Researcher: The target is Cmr5, a bacterial protein associated with the CRISPR type III-B/RAMP module: MSQPPKQQDKRTIDQQRAAHAMKLINARKEMGPDAYKKYPSYVDGLPASIVMSGLGQACATLLAATRGKQNDPHRMLYDDLNAWMCQANTYSPYANKRDLLTAITEGTQRDYVRAQAEALAYLVWLKKFSQAFLKNPDAE

The starting design is a 93-residue minibinder: HLDDLTEAENRRYARAGDRLVAAFARVYRERGRRNPELGRFLRFAIDPYRAMREDGRPPRYSFETLLAVARYAQDAFSNRRLLRAAERLAREL

Predicted structure:
Amino acid sequence: MSQPPKQQDKRTIDQQRAAHAMKLINARKEMGPDAYKKYPSYVDGLPASIVMSGLGQACATLLAATRGKQNDPHRMLYDDLNAWMCQANTYSPYANKRDLLTAITEGTQRDYVRAQAEALAYLVWLKKFSQAFLKNPDAE
Amino acid sequence: HLDDLTEAENRRYARAGDRLVAAFARVYRERGRRNPELGRFLRFAIDPYRAMREDGRPPRYSFETLLAVARYAQDAFSNRRLLRAAERLAREL
Repeated sequence: MSQPPKQQDKRTIDQQRAAHAMKLINARKEMGPDAYKKYPSYVDGLPASIVMSGLGQACATLLAATRGKQNDPHRMLYDDLNAWMCQANTYSPYANKRDLLTAITEGTQRDYVRAQAEALAYLVWLKKFSQAFLKNPDAE
Repeated sequence: HLDDLTEAENRRYARAGDRLVAAFARVYRERGRRNPELGRFLRFAIDPYRAMREDGRPPRYSFETLLAVARYAQDAFSNRRLLRAAERLAREL
């Protein structure tokens, strides 16, 4: 089970973002394209969705698209963002929360504004690694 | 490491972050009003930095977060000015 890094982590926060994103993309690569399907397309679009509609609406849209299926690629992406925002990043305003969208609805506006920037910062890495290492069926 | 920085190192990161957000604000004034999508993005980047600084988040964390957001600006808007500024400021640290 993942726990937030403590004072022993010597990496910069941006190195931590990259390392965590790479770990998650390697897990998607291992499951294979028949399982992750259009996950790379959803990662490609998520940062813009956050900028245009906000982090809360973007997360809700991912979960709605899942339609309750635990193995859906939209759920995979939500879970990957949740793992960074709630578990791995000790500086996150939502550190130690069980669920990202729930934390957004319960938290303050100041926490929410900070969380949006952190999500973008993390997704820069997740998107790059998804493009580099996963097969995107919608890529031209 | 974020927790191991001296007071002097923290001041350098704070100055670099403040200079970088000022670069974001300049691009907003020059281009963001004429391009609503870019303008929304630039406000989306500026406001969180200021909130982090007011909340006393470590200056290195704040700068590194803004650096990552500058990378997004290059990817999404082909705006290399912000990323070049961020990289120059990072080299000065």

How does it sit?

Modeller: All the structures and effects here come from computational predictions of the interface, not measurements. The binder mainly uses helices 2 and 3. Its F41, F44, P48 and Y72 cover a hydrophobic patch including target V51, V113, A117 and L120. Binder E54 and D55 form salt bridges with target R110, and D55 also pairs with target R114.

Researcher: Binder R57, in a loop, lies against target R114, and A68 in helix 3 against target A121. Do R57P and A68Y together make the association less stable?

Modeller: Yes, it is predicted to be far less stable, with no reliable pose. Tyrosine may crowd the target helix, or proline may distort the loop; the effects can't be separated.

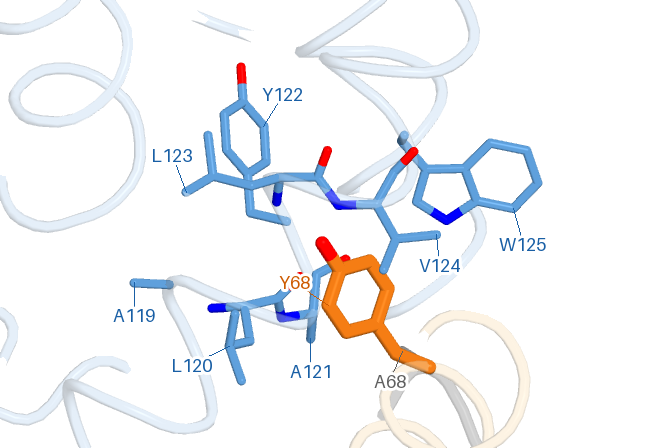
Binder A68Y near target L120, A121 and V124, with the old side chain gray, the new one orange and target residues blue. The close-ups each come from a single predicted structure, whose polar contacts are dashed; the text follows the consensus of the predictions, so the two can differ.

Researcher: Binder D3, in the opening loop, hydrogen-bonds to target Y91. How should D3V rank against the parent sequence, our best so far?

Modeller: Far below it in predicted binding. No convincing placement emerges, and one lost hydrogen bond doesn't readily explain so large a drop.

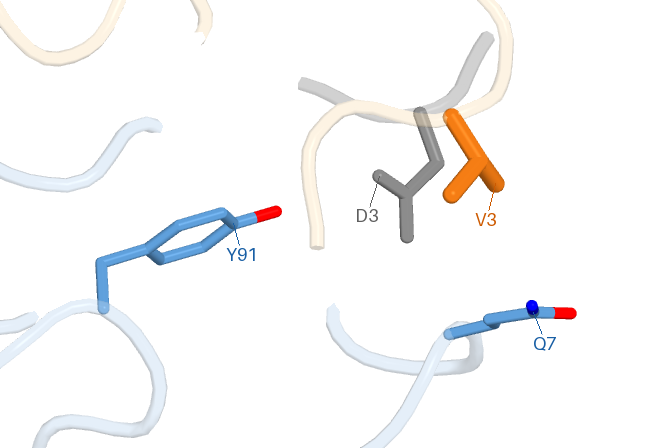
Binder D3V with target Q7 and Y91.

Researcher: Binder P48, in helix 2, touches target V113 and A117. Would P48A hurt how the binder sticks?

Modeller: No, it is predicted to help greatly, and this becomes the parent sequence. Alanine still touches target V113, while binder F44 gains contact with target A117 and binder D55 packs against target R110. Proline lacks the amide hydrogen that helices use for bonding, so removing it probably lets helix 2 settle better.

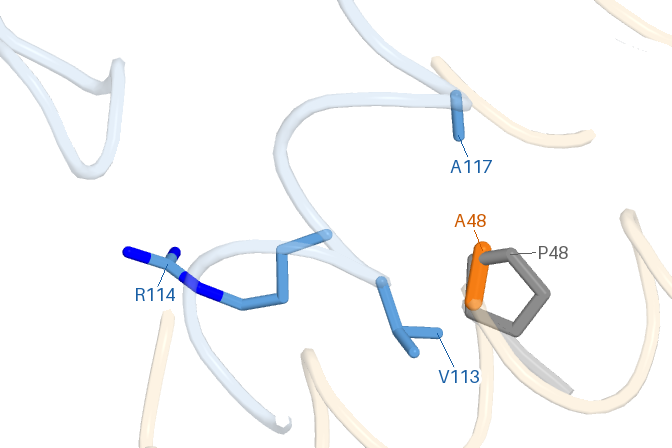
Binder P48A with target V113, R114 and A117.

Researcher: Binder F44, in helix 2, covers target I50, V51, Q116, A117 and L120. Where does F44Q land relative to the parent sequence?

Modeller: Far below it, as modelled. Glutamine only grazes target A48, V51 and M52, and binder A48 and D55 lose packing too. A polar amide seems a poor match for this largely hydrophobic patch.

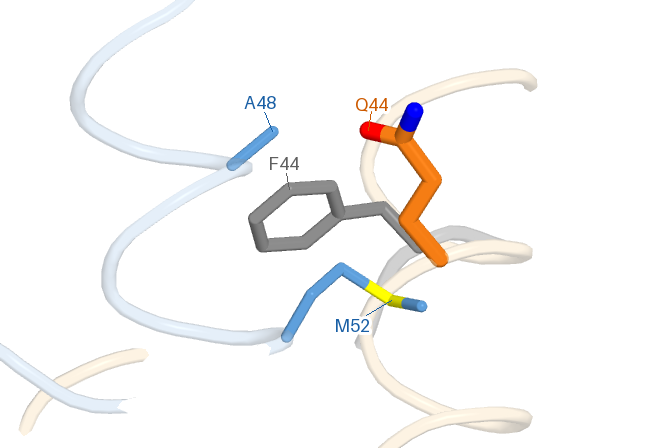
Binder F44Q with target A48 and M52.

Researcher: Binder T65, in helix 3, hydrogen-bonds to target R17. What would you expect T65E to do to binding strength?

Modeller: I'd expect it to weaken sharply, and the pose becomes uncertain. Glutamate can pair with arginine, but here it may be too long, or bring its charge too near target E118.

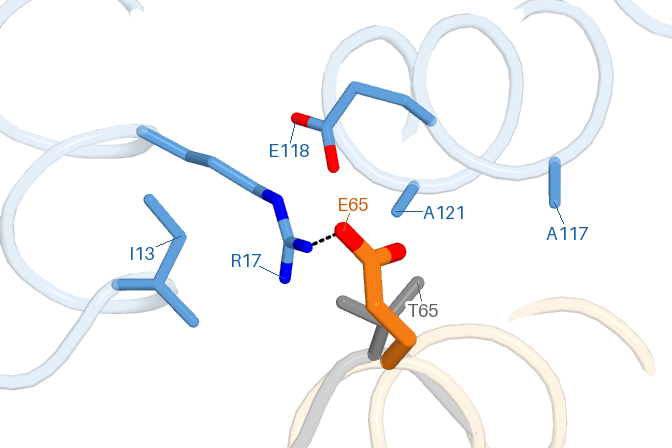
Binder T65E with target I13, R17 and E118.

Researcher: In the opening loop, binder H1 touches target D9, and D3 bonds to target Y91. Is H1W with D3M a gain or a loss?

Modeller: Seemingly a wash in predicted binding, so the parent sequence stays. Tryptophan spreads over target K10 through I13 and Y91, while methionine finds no lasting partner. Contacts at a flexible end may be worth little, or the edits may offset each other.

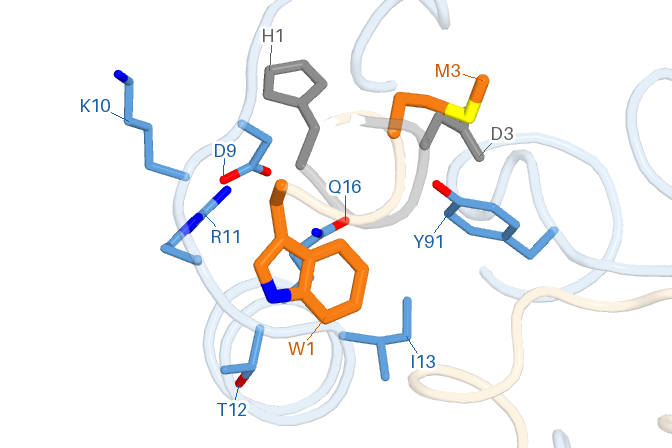
Binder H1W and D3M with target D9 through I13 and Y91.

Researcher: Binder H1 rests on target D9, while E64 in helix 3 touches target T12 and I13 and bonds to the latter's backbone. Do H1R and E64D destabilize the association?

Modeller: No, computed stability is about the same, and neither edit is kept. Arginine touches target K10, and aspartate still meets target I13 without the hydrogen bond, suggesting that bond is dispensable.

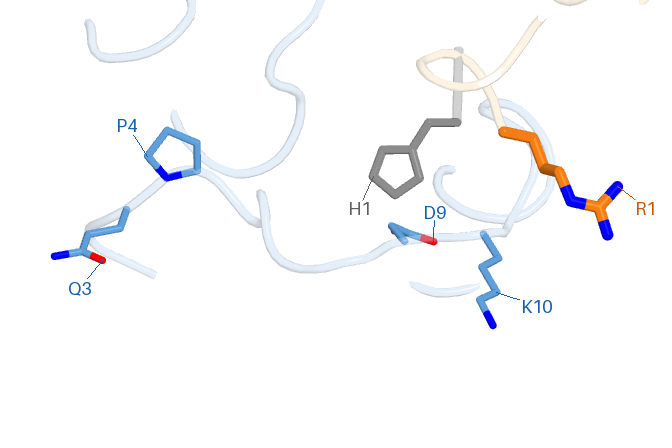
Binder H1R with target D9 and K10.

Researcher: Binder A51, in helix 2, nestles among target R110, V113 and R114. How should A51Q rank?

Modeller: Far below the parent sequence in the predictions, with no dependable pose. Glutamine is probably too long and polar for that close-packed spot.

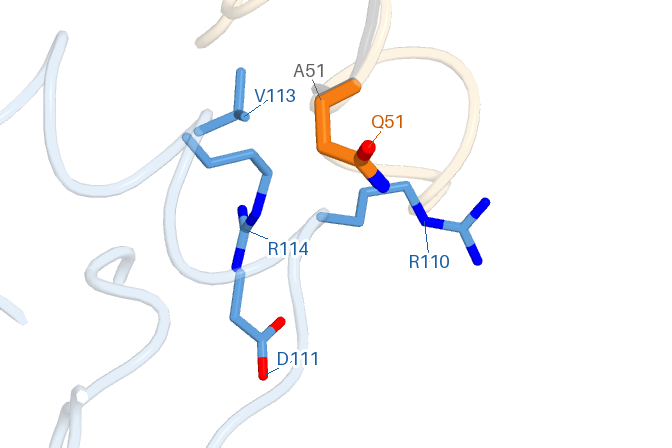
Binder A51Q with target R110, V113 and R114.

Researcher: In helix 3, binder E64 contacts target T12 and I13, and V69 just brushes target A117. Would E64Y with V69M hurt binding?

Modeller: Yes, it's predicted to hurt badly, leaving the binder's position unresolved. Either larger side chain could disturb the seating of helix 3, but neither can be singled out.

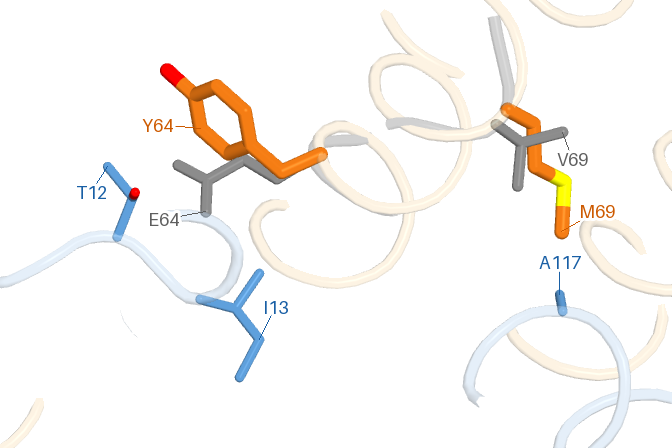
Binder E64Y and V69M with target T12, I13 and A117.

Researcher: Binder D55, in helix 2, forms salt bridges with target R110 and R114, close to the like-charged target D111. Where does D55V land?

Modeller: Far below the parent sequence in modelled binding, without a trustworthy pose. Valine cannot pair with the arginines, which likely outweighs any relief from repulsion.

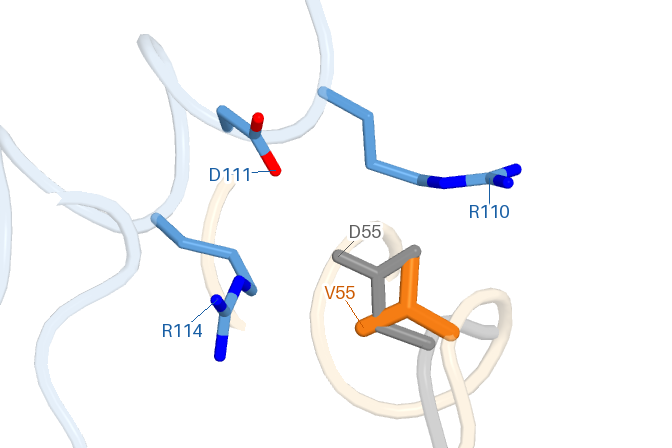
Binder D55V with target R110, D111 and R114.

Researcher: Binder H1 touches target D9, and binder M52 in helix 2 leans on target R114. What do you expect from H1T with M52Y?

Modeller: The prediction is weaker binding. Threonine hardly reaches target D9 and K10. Tyrosine keeps the contact with target R114 and bonds to its backbone, but binder R57 loses its packing there. The new bond may not repay those losses, though either edit could be responsible.

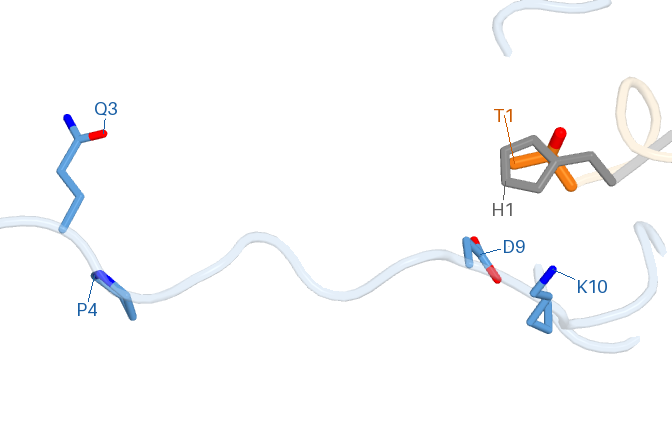
Binder H1T with target D9 and K10.

Researcher: Binder R40, in helix 2, lies against target M52. Does R40E make the association less stable?

Modeller: Yes, much less stable, as computed. Glutamate holds no consistent contact, and binder D55 loses packing against target R110. A negative charge may be unwelcome beside the backbone carbonyls around target M52.

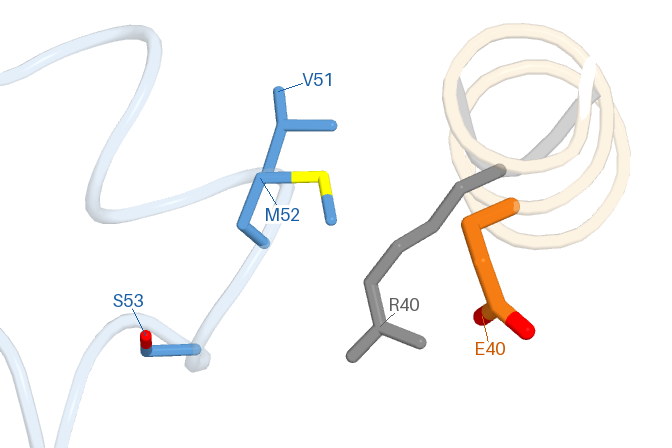
Binder R40E with target V51, M52 and S53.

Researcher: Binder D55 pairs with target R110 and R114, and Y72 in helix 3 covers target P47, V51, L120 and V124. How should the design with D55Q and Y72W rank?

Modeller: Far below the parent sequence in predicted binding, with no clear docking arrangement. Neutral glutamine gives up the salt bridges, and tryptophan may be too bulky; either could contribute.

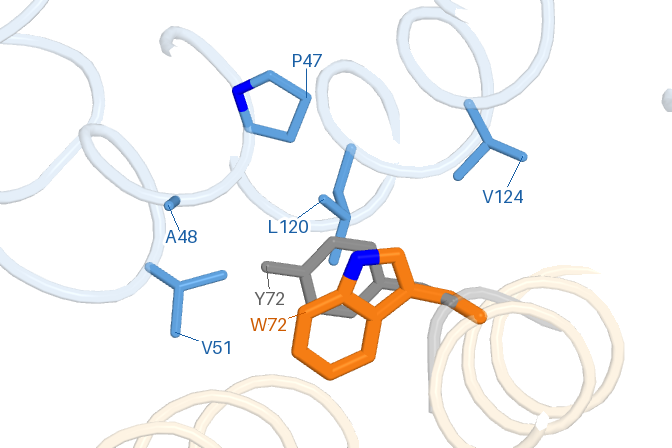
Binder Y72W with target P47, V51, L120 and V124.

Researcher: Back to binder A51, against target R110, V113 and R114. Would A51R hurt how it sticks?

Modeller: Yes, the predicted harm is large. The binder adopts another pose, where the arginine only skims target M52. A long, positive side chain probably fits badly between two target arginines.

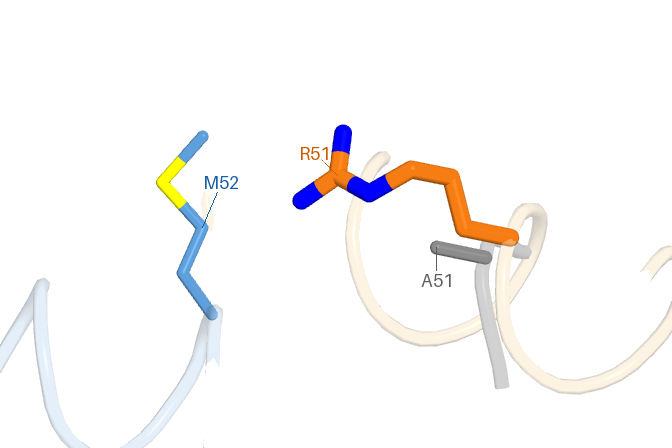
Binder A51R with target M52.

Researcher: Binder F44 spans target I50, V51, Q116, A117 and L120. Where does F44I land relative to the parent sequence?

Modeller: Above it in the predictions, so the edit is carried forward. Isoleucine touches just target Q116 and A117. Binder V69 now reaches target A121, while binder D55 loses packing but keeps its salt bridges. A smaller side chain that stays hydrophobic may let helix 3 sit closer.

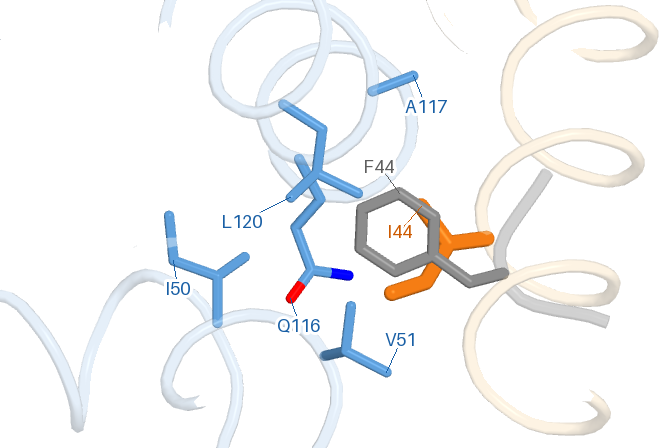
Binder F44I with target Q116, A117 and L120.

Researcher: Binder D55 still bridges target R110 and R114. What would you expect D55E to do to binding?

Modeller: I'd expect it to weaken greatly. The pose changes, and glutamate has no stable target partner. Since the charge is unchanged, aspartate's shorter reach appears to matter too.

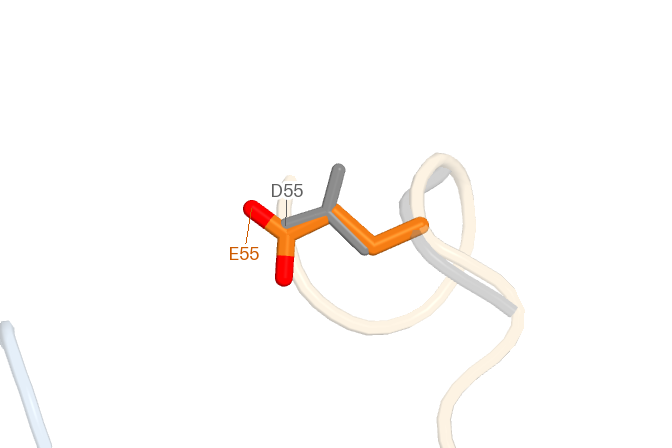
Binder D55E, with no target residue close enough to be drawn.

Researcher: Binder A51 now touches target R114, and binder V69 touches target A121. Is A51V with V69L a gain or a loss?

Modeller: Seemingly a gain in modelled binding, and both edits join the parent sequence. Valine contacts target R110, V113 and R114, and leucine target L120 and A121. Binder I44 and Y72 also gain target L120, although Y72 leaves target V51 and binder D55 loses its bridge to target R114. Modest hydrophobic growth probably fills spare room, but neither edit can take sole credit.

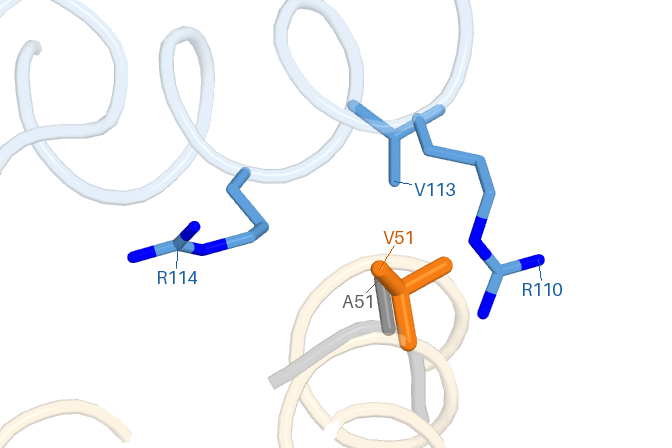
Binder A51V with target R110, V113 and R114.

Researcher: Binder D3 now only grazes target Y91. Binder R40 touches target M52 and bonds to the backbone of target V51 and M52. Do D3E and R40N make the association less stable?

Modeller: No, predicted stability is about the same, and the parent sequence stays. Glutamate likewise grazes target Y91. Asparagine touches target V51 and bonds to its backbone, so a neutral hydrogen-bond donor may suffice there.

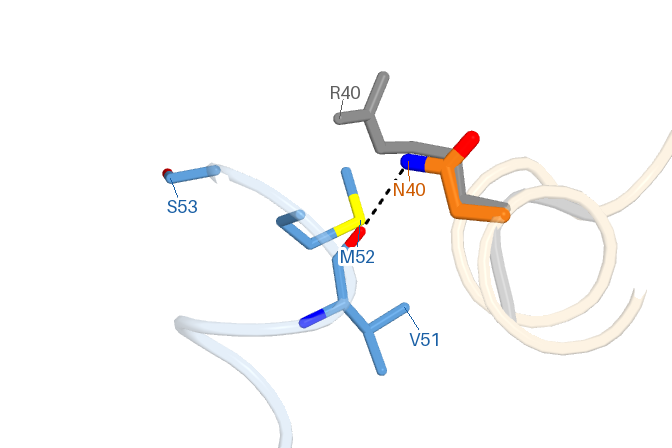
Binder R40N with target V51, M52 and S53.

Researcher: Which design ranks highest overall?

Modeller: The one carrying F44I, P48A, A51V and V69L, which has a confidently modelled interface and is predicted to bind far better than the start: HLDDLTEAENRRYARAGDRLVAAFARVYRERGRRNPELGRFLRIAIDAYRVMREDGRPPRYSFETLLALARYAQDAFSNRRLLRAAERLAREL

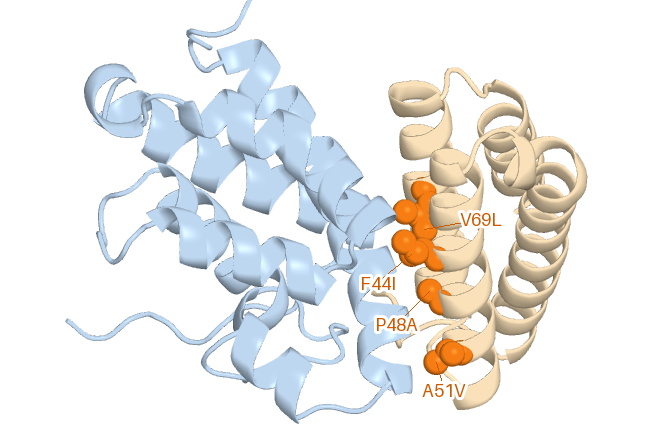
The final complex, with the target pale blue, the binder pale orange and side chains that differ from the start as orange spheres.

Researcher: What does this target want from a binder?

Modeller: The predictions favor compact hydrophobic side chains against target V113, A117, L120 and A121. On the binder, that means alanine over proline at 48, isoleucine over phenylalanine at 44, and valine at 51 together with leucine at 69. Binder F41 and Y72 complete the cover over target L120.

Around that core, they favor aspartate at binder 55, joining E54 opposite target R110, threonine at binder 65 facing target R17, and apparently a hydrogen-bond donor at binder 40. Edits in the binder's opening loop bring no predicted gain, and D3V carries a large cost.

They disfavor, on the binder, glutamine at 44, long polar side chains at 51, glutamate at 40 or 65, and replacing D55, even with another acid. Fit appears to matter more than how much of the target a side chain touches.